The target is an ABM domain-containing protein.

Target sequence: MFIPEDAKSDHEVTLCLNGGAVLGPFLATWSKDAPTDVRELFREYDRFLQGEQQQRFKFHLHDTSSNSVHTVIVDFRNVAAICDHVRLHDHHAASS

Starting binder: PRVVIAYVNARSLEEAEATLRRILEPGVRLRLLRPVARDGPGFVFEFDARRDARGRLRALRRR

Predicted starting complex, target first:
């Protein structure tokens, strides 16, 4: 999915570990004014899948609905999949 | 609309589907989900979805 760089988005992040454990969902909201690490998490994991060494291990996911922060410390070698269930915020009050 | 983007560390489509089965509703027809075209290892899937009452992801059927 193509996500516009300025669009505010809500994310439900799930990690599936190599041993079968499923962690999450971790809630995160991204906005230009308060960017959480959620987009970096997926970008870094995709780069790791393509052969790059992991450089960032700690990701702060800010859930504005509960005003809480989930700190995810993860070694991608232990992660079988990362799932991003995303909803883009609409700048117009569109219902269709 | 709500979309799932799943990044899967797998060497084959079969392995990727087995991994996705752990987070998707059992009735989801994984063969109807095609990964995004890309070069290199790993798989990326993109599909419309919603969570059921138990929190599992259900892919929405295309019509």
């Amino acid at each position: 999915m193509f996500i516009p760089e300025d669009a505010k988005s809500d994310h439900e992040v799930t990690l599936c570990l190599n041993g079968g454990a499923v962690l999450g969902p971790f809630l995160a909201t991204w906005s230009k004014d308060a960017p959480t690490d959620v987009r970096e998490l997926f970008r870094e994991y995709d780069r790791f899948l393509q052969g790059e060494q992991q450089q960032r291990f700690k990701f702060h996911l800010h859930d504005t609905s509960s005003n809480s922060v989930h700190t995810v410390i993860v070694d991608f070698r232990n992660v079988a999949a990362i799932c991003d269930h995303v909803r883009l915020h609409d700048h117009h009050a569109a219902s269709s | 609309p709500r979309v799932v983007i799943a990044y899967v560390n797998a060497r084959s489509l079969e392995e990727a589907e087995a991994t996705l089965r752990r987070i998707l509703e059992p009735g989801v027809r994984l063969r109807l989900l095609r990964p995004v075209a890309r070069d290199g290892p790993g798989f990326v899937f993109e599909f419309d979805a919603r969570r059921d009452a138990r929190g599992r992801l259900r892919a929405l059927r295309r019509r």

Nothing here was measured: all structures and outcomes are computed predictions.

## Step 1: R2L

Binder Arg2 forms a salt bridge with target Glu12 and lies against His85 and the like-charged Arg87. Is R2L a help, a hindrance, or neither?

Neither, really, in the prediction. Leu2 keeps only the target's His85, so losing an attraction may offset losing a repulsion. The start remains the reference, the best design so far, on which each swap is made.

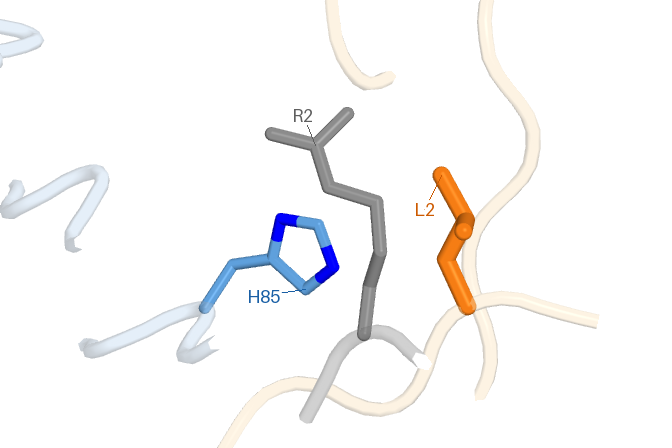
R2L by target His85, old binder laid onto the new pose, with the old side chain gray, the new orange and target residues blue. Throughout, dashed lines are the polar contacts of just the one model drawn; the text goes by what most predictions agree on, which may be fewer bonds.

## Step 2: N9I

Binder Asn9 touches target Leu49 and Ala80, pairing backbones with the latter. Can you tell whether N9I affects binding?

It seems to: predicted binding weakens sharply. No reliable pose emerges, so the cause is uncertain, but branched isoleucine may disturb the pairing.

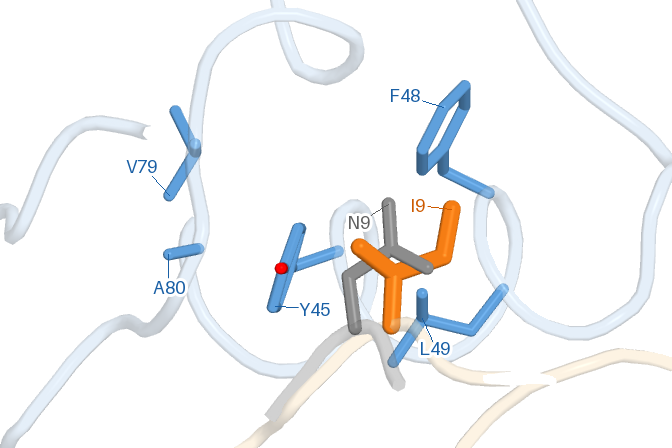
N9I near target Leu49 and Ala80.

## Step 3: V8F

Binder Val8 rests on target Ala81. Is it true that V8F would leave binding unaffected?

No, predicted binding would drop steeply. The binder cannot be placed with confidence; a ring may be too bulky beside the paired strands.

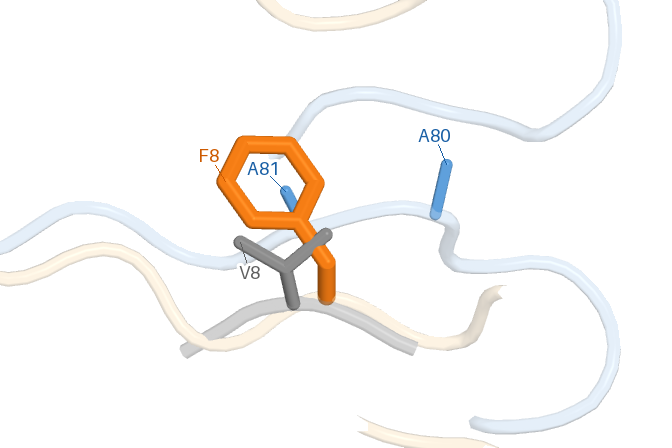
V8F with target Ala80 and Ala81.

## Step 4: V8L and L57I

Binder Val8 meets target Ala81, while Leu57, in a binder loop, meets target His85. What is your verdict on V8L with L57I?

A large predicted hindrance. There is no dependable pose to inspect, and this step alone cannot divide the blame.

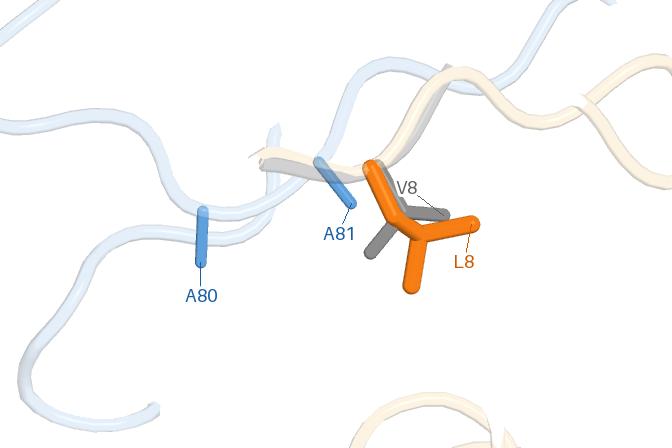
V8L with target Ala80 and Ala81.

## Step 5: V8D

Does V8D, which puts a charge where binder Val8 contacts target Ala81, affect binding?

It seems to: modelled binding weakens greatly. The pose is uncertain, but aspartate generally suits both strands and nonpolar neighbours poorly.

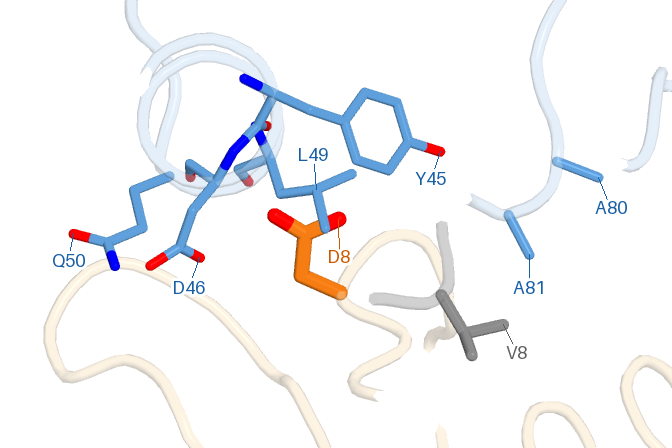
V8D laid onto the earlier design's pose, with target Ala80 and Ala81.

## Step 6: P41M

Pro41, in a binder loop, leans on target Gln50. Would P41M leave binding unaffected?

Yes, essentially, as computed. Met41 only grazes target Leu49, so its longer side chain probably adds little. The swap is not kept.

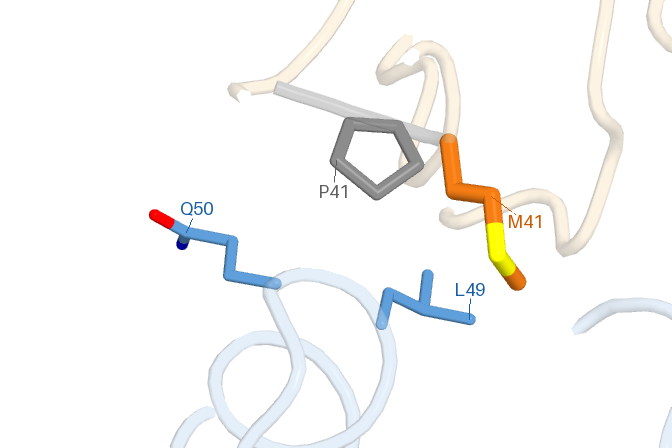
P41M near target Leu49 and Gln50.

## Step 7: T19F and L57Q

Thr19, on the binder's helix, touches target Ala80, and binder Leu57 touches target His85. Are T19F and L57Q together a help, a hindrance, or neither?

Neither, by prediction. The pose shifts, Phe19 spreads over target Cys16, Ala80 and Ala81, and Gln57 hydrogen-bonds to target His85. Binder Arg2 loses its salt bridge, however, so gains and losses may cancel. Both swaps are set aside.

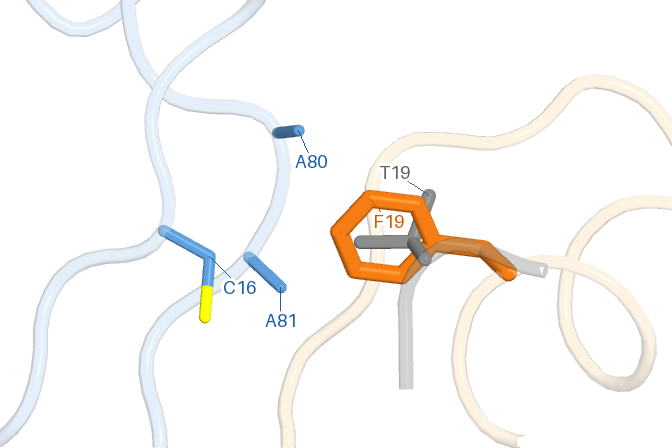
T19F with target Cys16, Ala80 and Ala81.

## Step 8: V8L

Can you tell whether V8L alone, enlarging binder Val8 beside target Ala81, affects binding?

It seems to: predicted binding weakens. Leu8 still meets Ala81, but binder Arg2 loses target Glu12 and His85. Compact, strand-favoring valine apparently fits better than any replacement tried. The milder loss than in step 4 suggests that L57I did harm there.

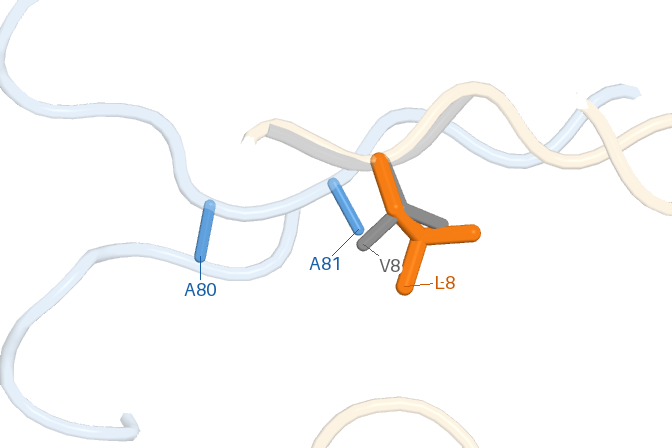
V8L beside target Ala80 and Ala81.

## Step 9: V3Y and N9E

Binder Val3 touches target Met1 and pairs backbones with Val86; binder Asn9 meets target Leu49 and Ala80. Is it true that V3Y with N9E would leave binding unaffected?

No, computed binding would fall a long way. No trustworthy pose results. Losing Asn9 is a plausible cause, given step 2, but neither swap is isolated.

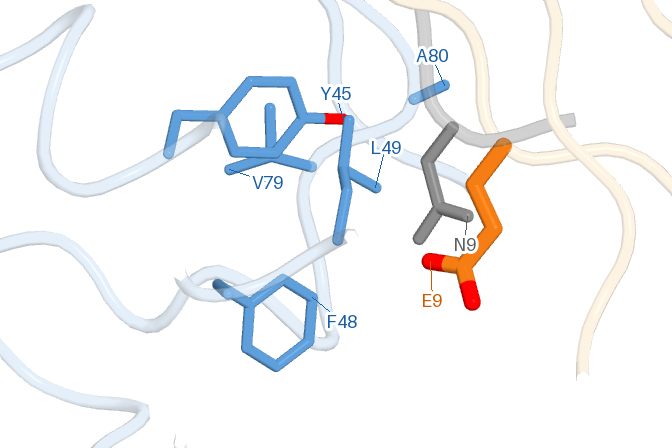
N9E near target Leu49 and Ala80.

## Step 10: R22E

Arg22, on the binder's helix, lies against target Cys16 and Gly20. What is your verdict on the charge reversal R22E?

Neither help nor hindrance is predicted. Glu22 makes no lasting target contact, which suggests that the arginine's contacts matter little. The reference stands.

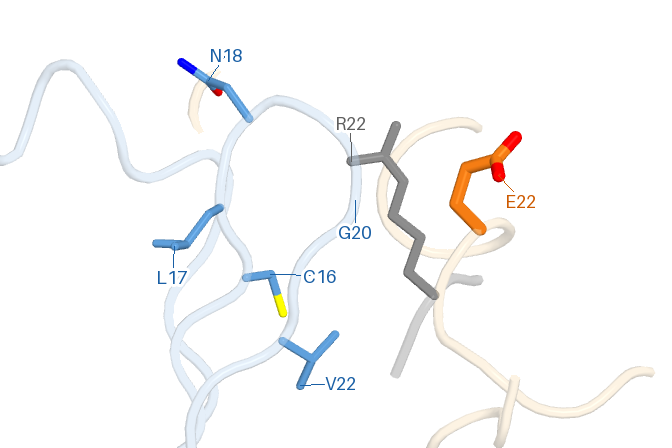
R22E with target Cys16 and Gly20.

## Step 11: I23E

Binder Ile23, also helical, sits on target Val22 and Cys83. Does I23E affect binding?

It seems to: modelled binding weakens. Glu23 touches target Cys16 instead, and binder Arg2 and Arg38 lose their salt bridges. A charge probably suits this nonpolar patch poorly.

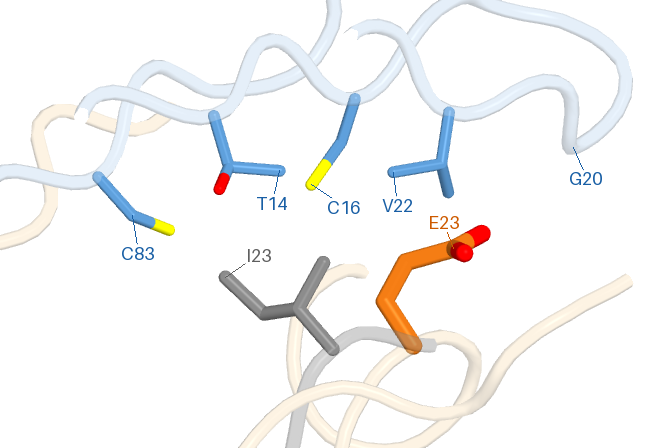
I23E with target Cys16, Val22 and Cys83.

## Step 12: A6R

Ala6, in the binder's first strand, just brushes target Ile82 and Cys83. Would A6R leave binding unaffected?

No, predicted binding would drop sharply. No convincing pose is found. Alanine may occupy a space too tight for arginine, so light contact need not mean spare room.

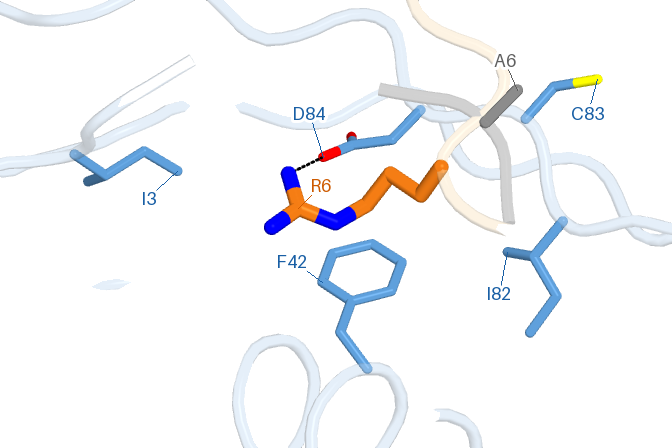
A6R near target Ile82, Cys83 and Asp84.

## Step 13: V3R

Binder Val3 contacts target Met1 and the backbone of Val86. Is V3R a help, a hindrance, or neither?

A predicted help, and this variant becomes the reference. Arg3 only skims target Asp84, His85 and Val86. Attraction to that aspartate is possible, but the contacts do not really explain the gain.

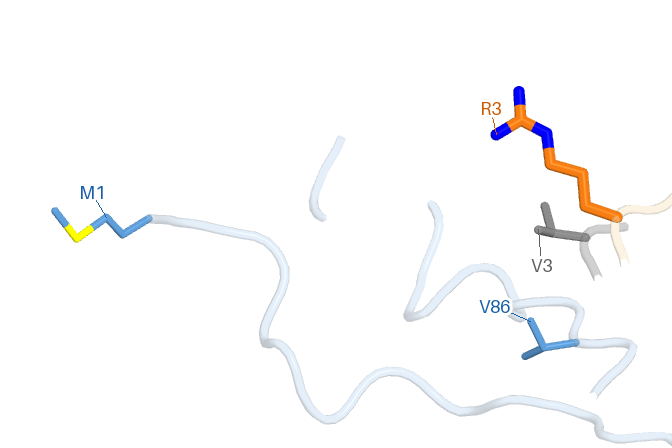
V3R with target Met1 and Val86.

## Step 14: L20E

Leu20, on the binder's helix, hardly reaches target Ala81. Can you tell whether L20E affects binding?

It seems to: computed binding weakens greatly. Glu20 makes only faint contact with target Ala81 and Cys83. The leucine may support the binder's own core, where a charge would be costly.

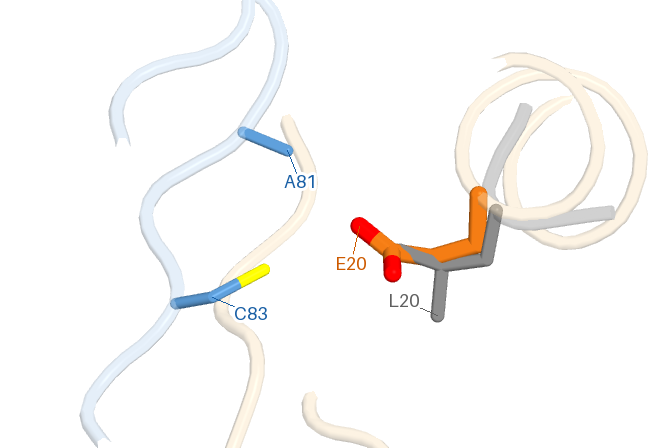
L20E with target Ala81 and Cys83.

## Step 15: V4R and R56Y

Binder Val4 rests on target Cys83 and His85, while Arg56, in a binder loop, has no stable target partner. Is it true that V4R with R56Y would leave binding unaffected?

No, predicted binding would rise, and both swaps join the reference. Arg4 stays against target His85, Tyr56 hydrogen-bonds to target Glu12 and His85, and binder Pro1 now pairs backbones with target Leu88. Polar partners for this polar patch and longer pairing may both contribute; neither swap can be credited alone.

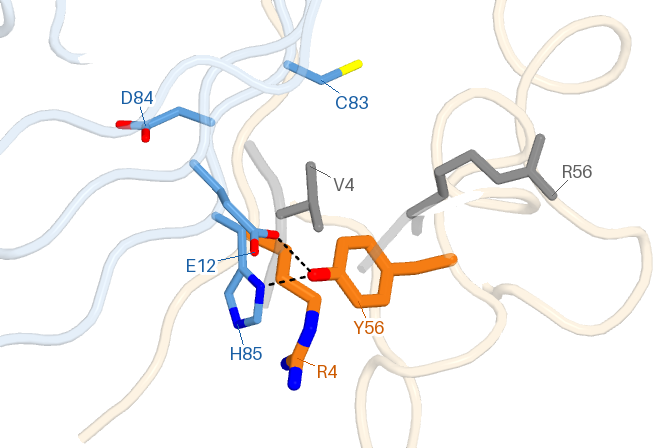
V4R and R56Y with target Glu12, Cys83 and His85.

## Step 16: Y7F and T19I

Binder Tyr7 nestles against Phe42 and Tyr45 on a target helix and pairs backbones with target Ile82; binder Thr19 now grazes target Ala80. What is your verdict on Y7F with T19I?

A large hindrance, as modelled. Phe7 adds target Asp46 and Leu49, and Ile19 brushes target Ala80 and Ala81, but the pose shifts and binder Pro1 lets go of target Leu88. The missing tyrosine hydroxyl, the bulkier helix residue or both could be responsible.

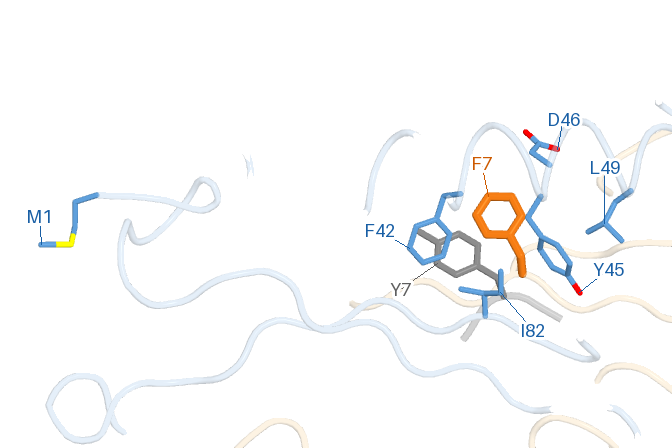
Y7F with target Phe42, Tyr45, Asp46 and Leu49.

## Step 17: R3K

In the reference, binder Arg3 pairs backbones with target Val86. Does R3K, which keeps the charge, affect binding?

It seems to: predicted binding weakens. Lys3 only skims target His85 and Val86, and binder Pro1 loses target Leu88. Positive charge alone appears insufficient here.

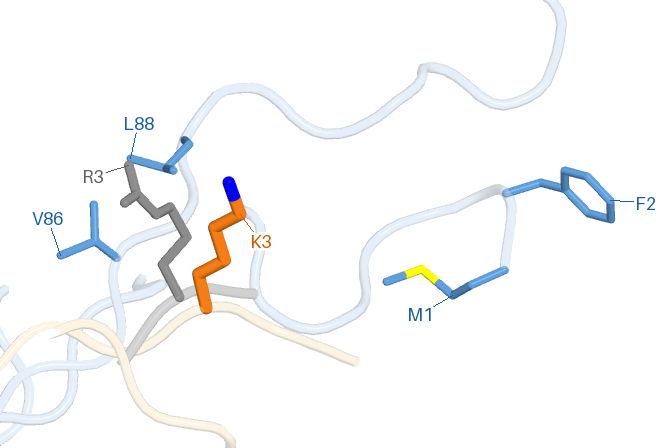
R3K with target Val86 and Leu88.

## Step 18: R34Y

Arg34, on the binder's second strand, forms a salt bridge with target Asp46. Would R34Y leave binding unaffected?

No, computed binding would rise, and the swap is carried forward. Tyr34 has no persistent target contact. Elsewhere, hydrogen bonds appear from binder Arg4 to target His85 and from the binder's Ala53 backbone to target Glu12, so the benefit is probably indirect.

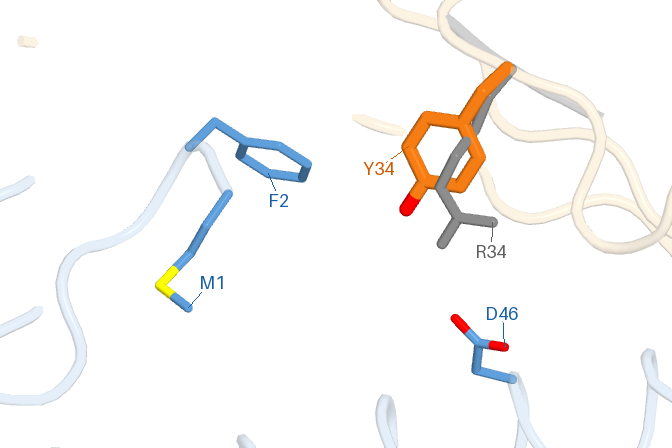
R34Y with target Met1, Phe2 and Asp46.

## Step 19: R3L and Y56S

Binder Arg3 pairs with target Val86, and binder Tyr56 hydrogen-bonds to target Glu12. Are R3L and Y56S together a help, a hindrance, or neither?

A predicted hindrance. Leu3 keeps the pairing and presses on target Phe2 and Val86, but Ser56 has no regular target partner, and the hydrogen bonds gained in step 18 disappear. Serine may be too short, though either swap could be at fault.

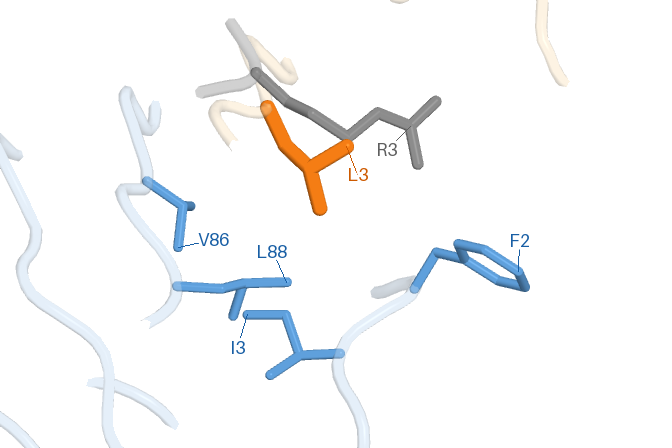
R3L with target Phe2 and Val86.

## What the predictions favor

The best design is the reference from step 18. It carries V3R, V4R, R34Y and R56Y, and is predicted to bind far better than the start, with a confidently modelled interface.

Final binder: PRRRIAYVNARSLEEAEATLRRILEPGVRLRLLYPVARDGPGFVFEFDARRDARGYLRALRRR

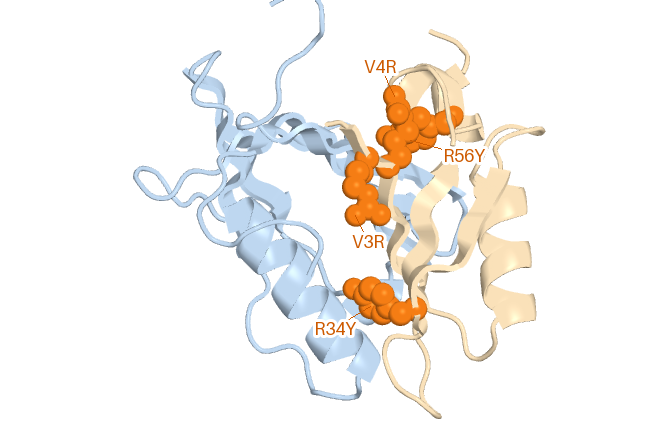
The final complex, target pale blue and binder pale orange, with side chains that differ from the start as orange spheres.

The predictions favor a binder strand running along the target's own, with binder Pro1, Arg3, Ile5, Tyr7 and Asn9 pairing backbones with target Leu88, Val86, Asp84, Ile82 and Ala80. Among the side chains tried, they prefer arginine at binder position 3, small alanine at 6, compact valine at 8 and asparagine at 9, and they retain aromatic Tyr7 against the target's helix.

Around that strand, they favor nonpolar Leu20 and Ile23 on the binder's helix, tyrosine at 34, and the hydrogen-bonding combination of binder Arg4 and Tyr56 near target His85 and Glu12. Binder positions 2, 22 and 41 tolerate the swaps tried. The predictions argue against added bulk at 6 or 8, acidic side chains at 8, 20 or 23, and replacing Asn9.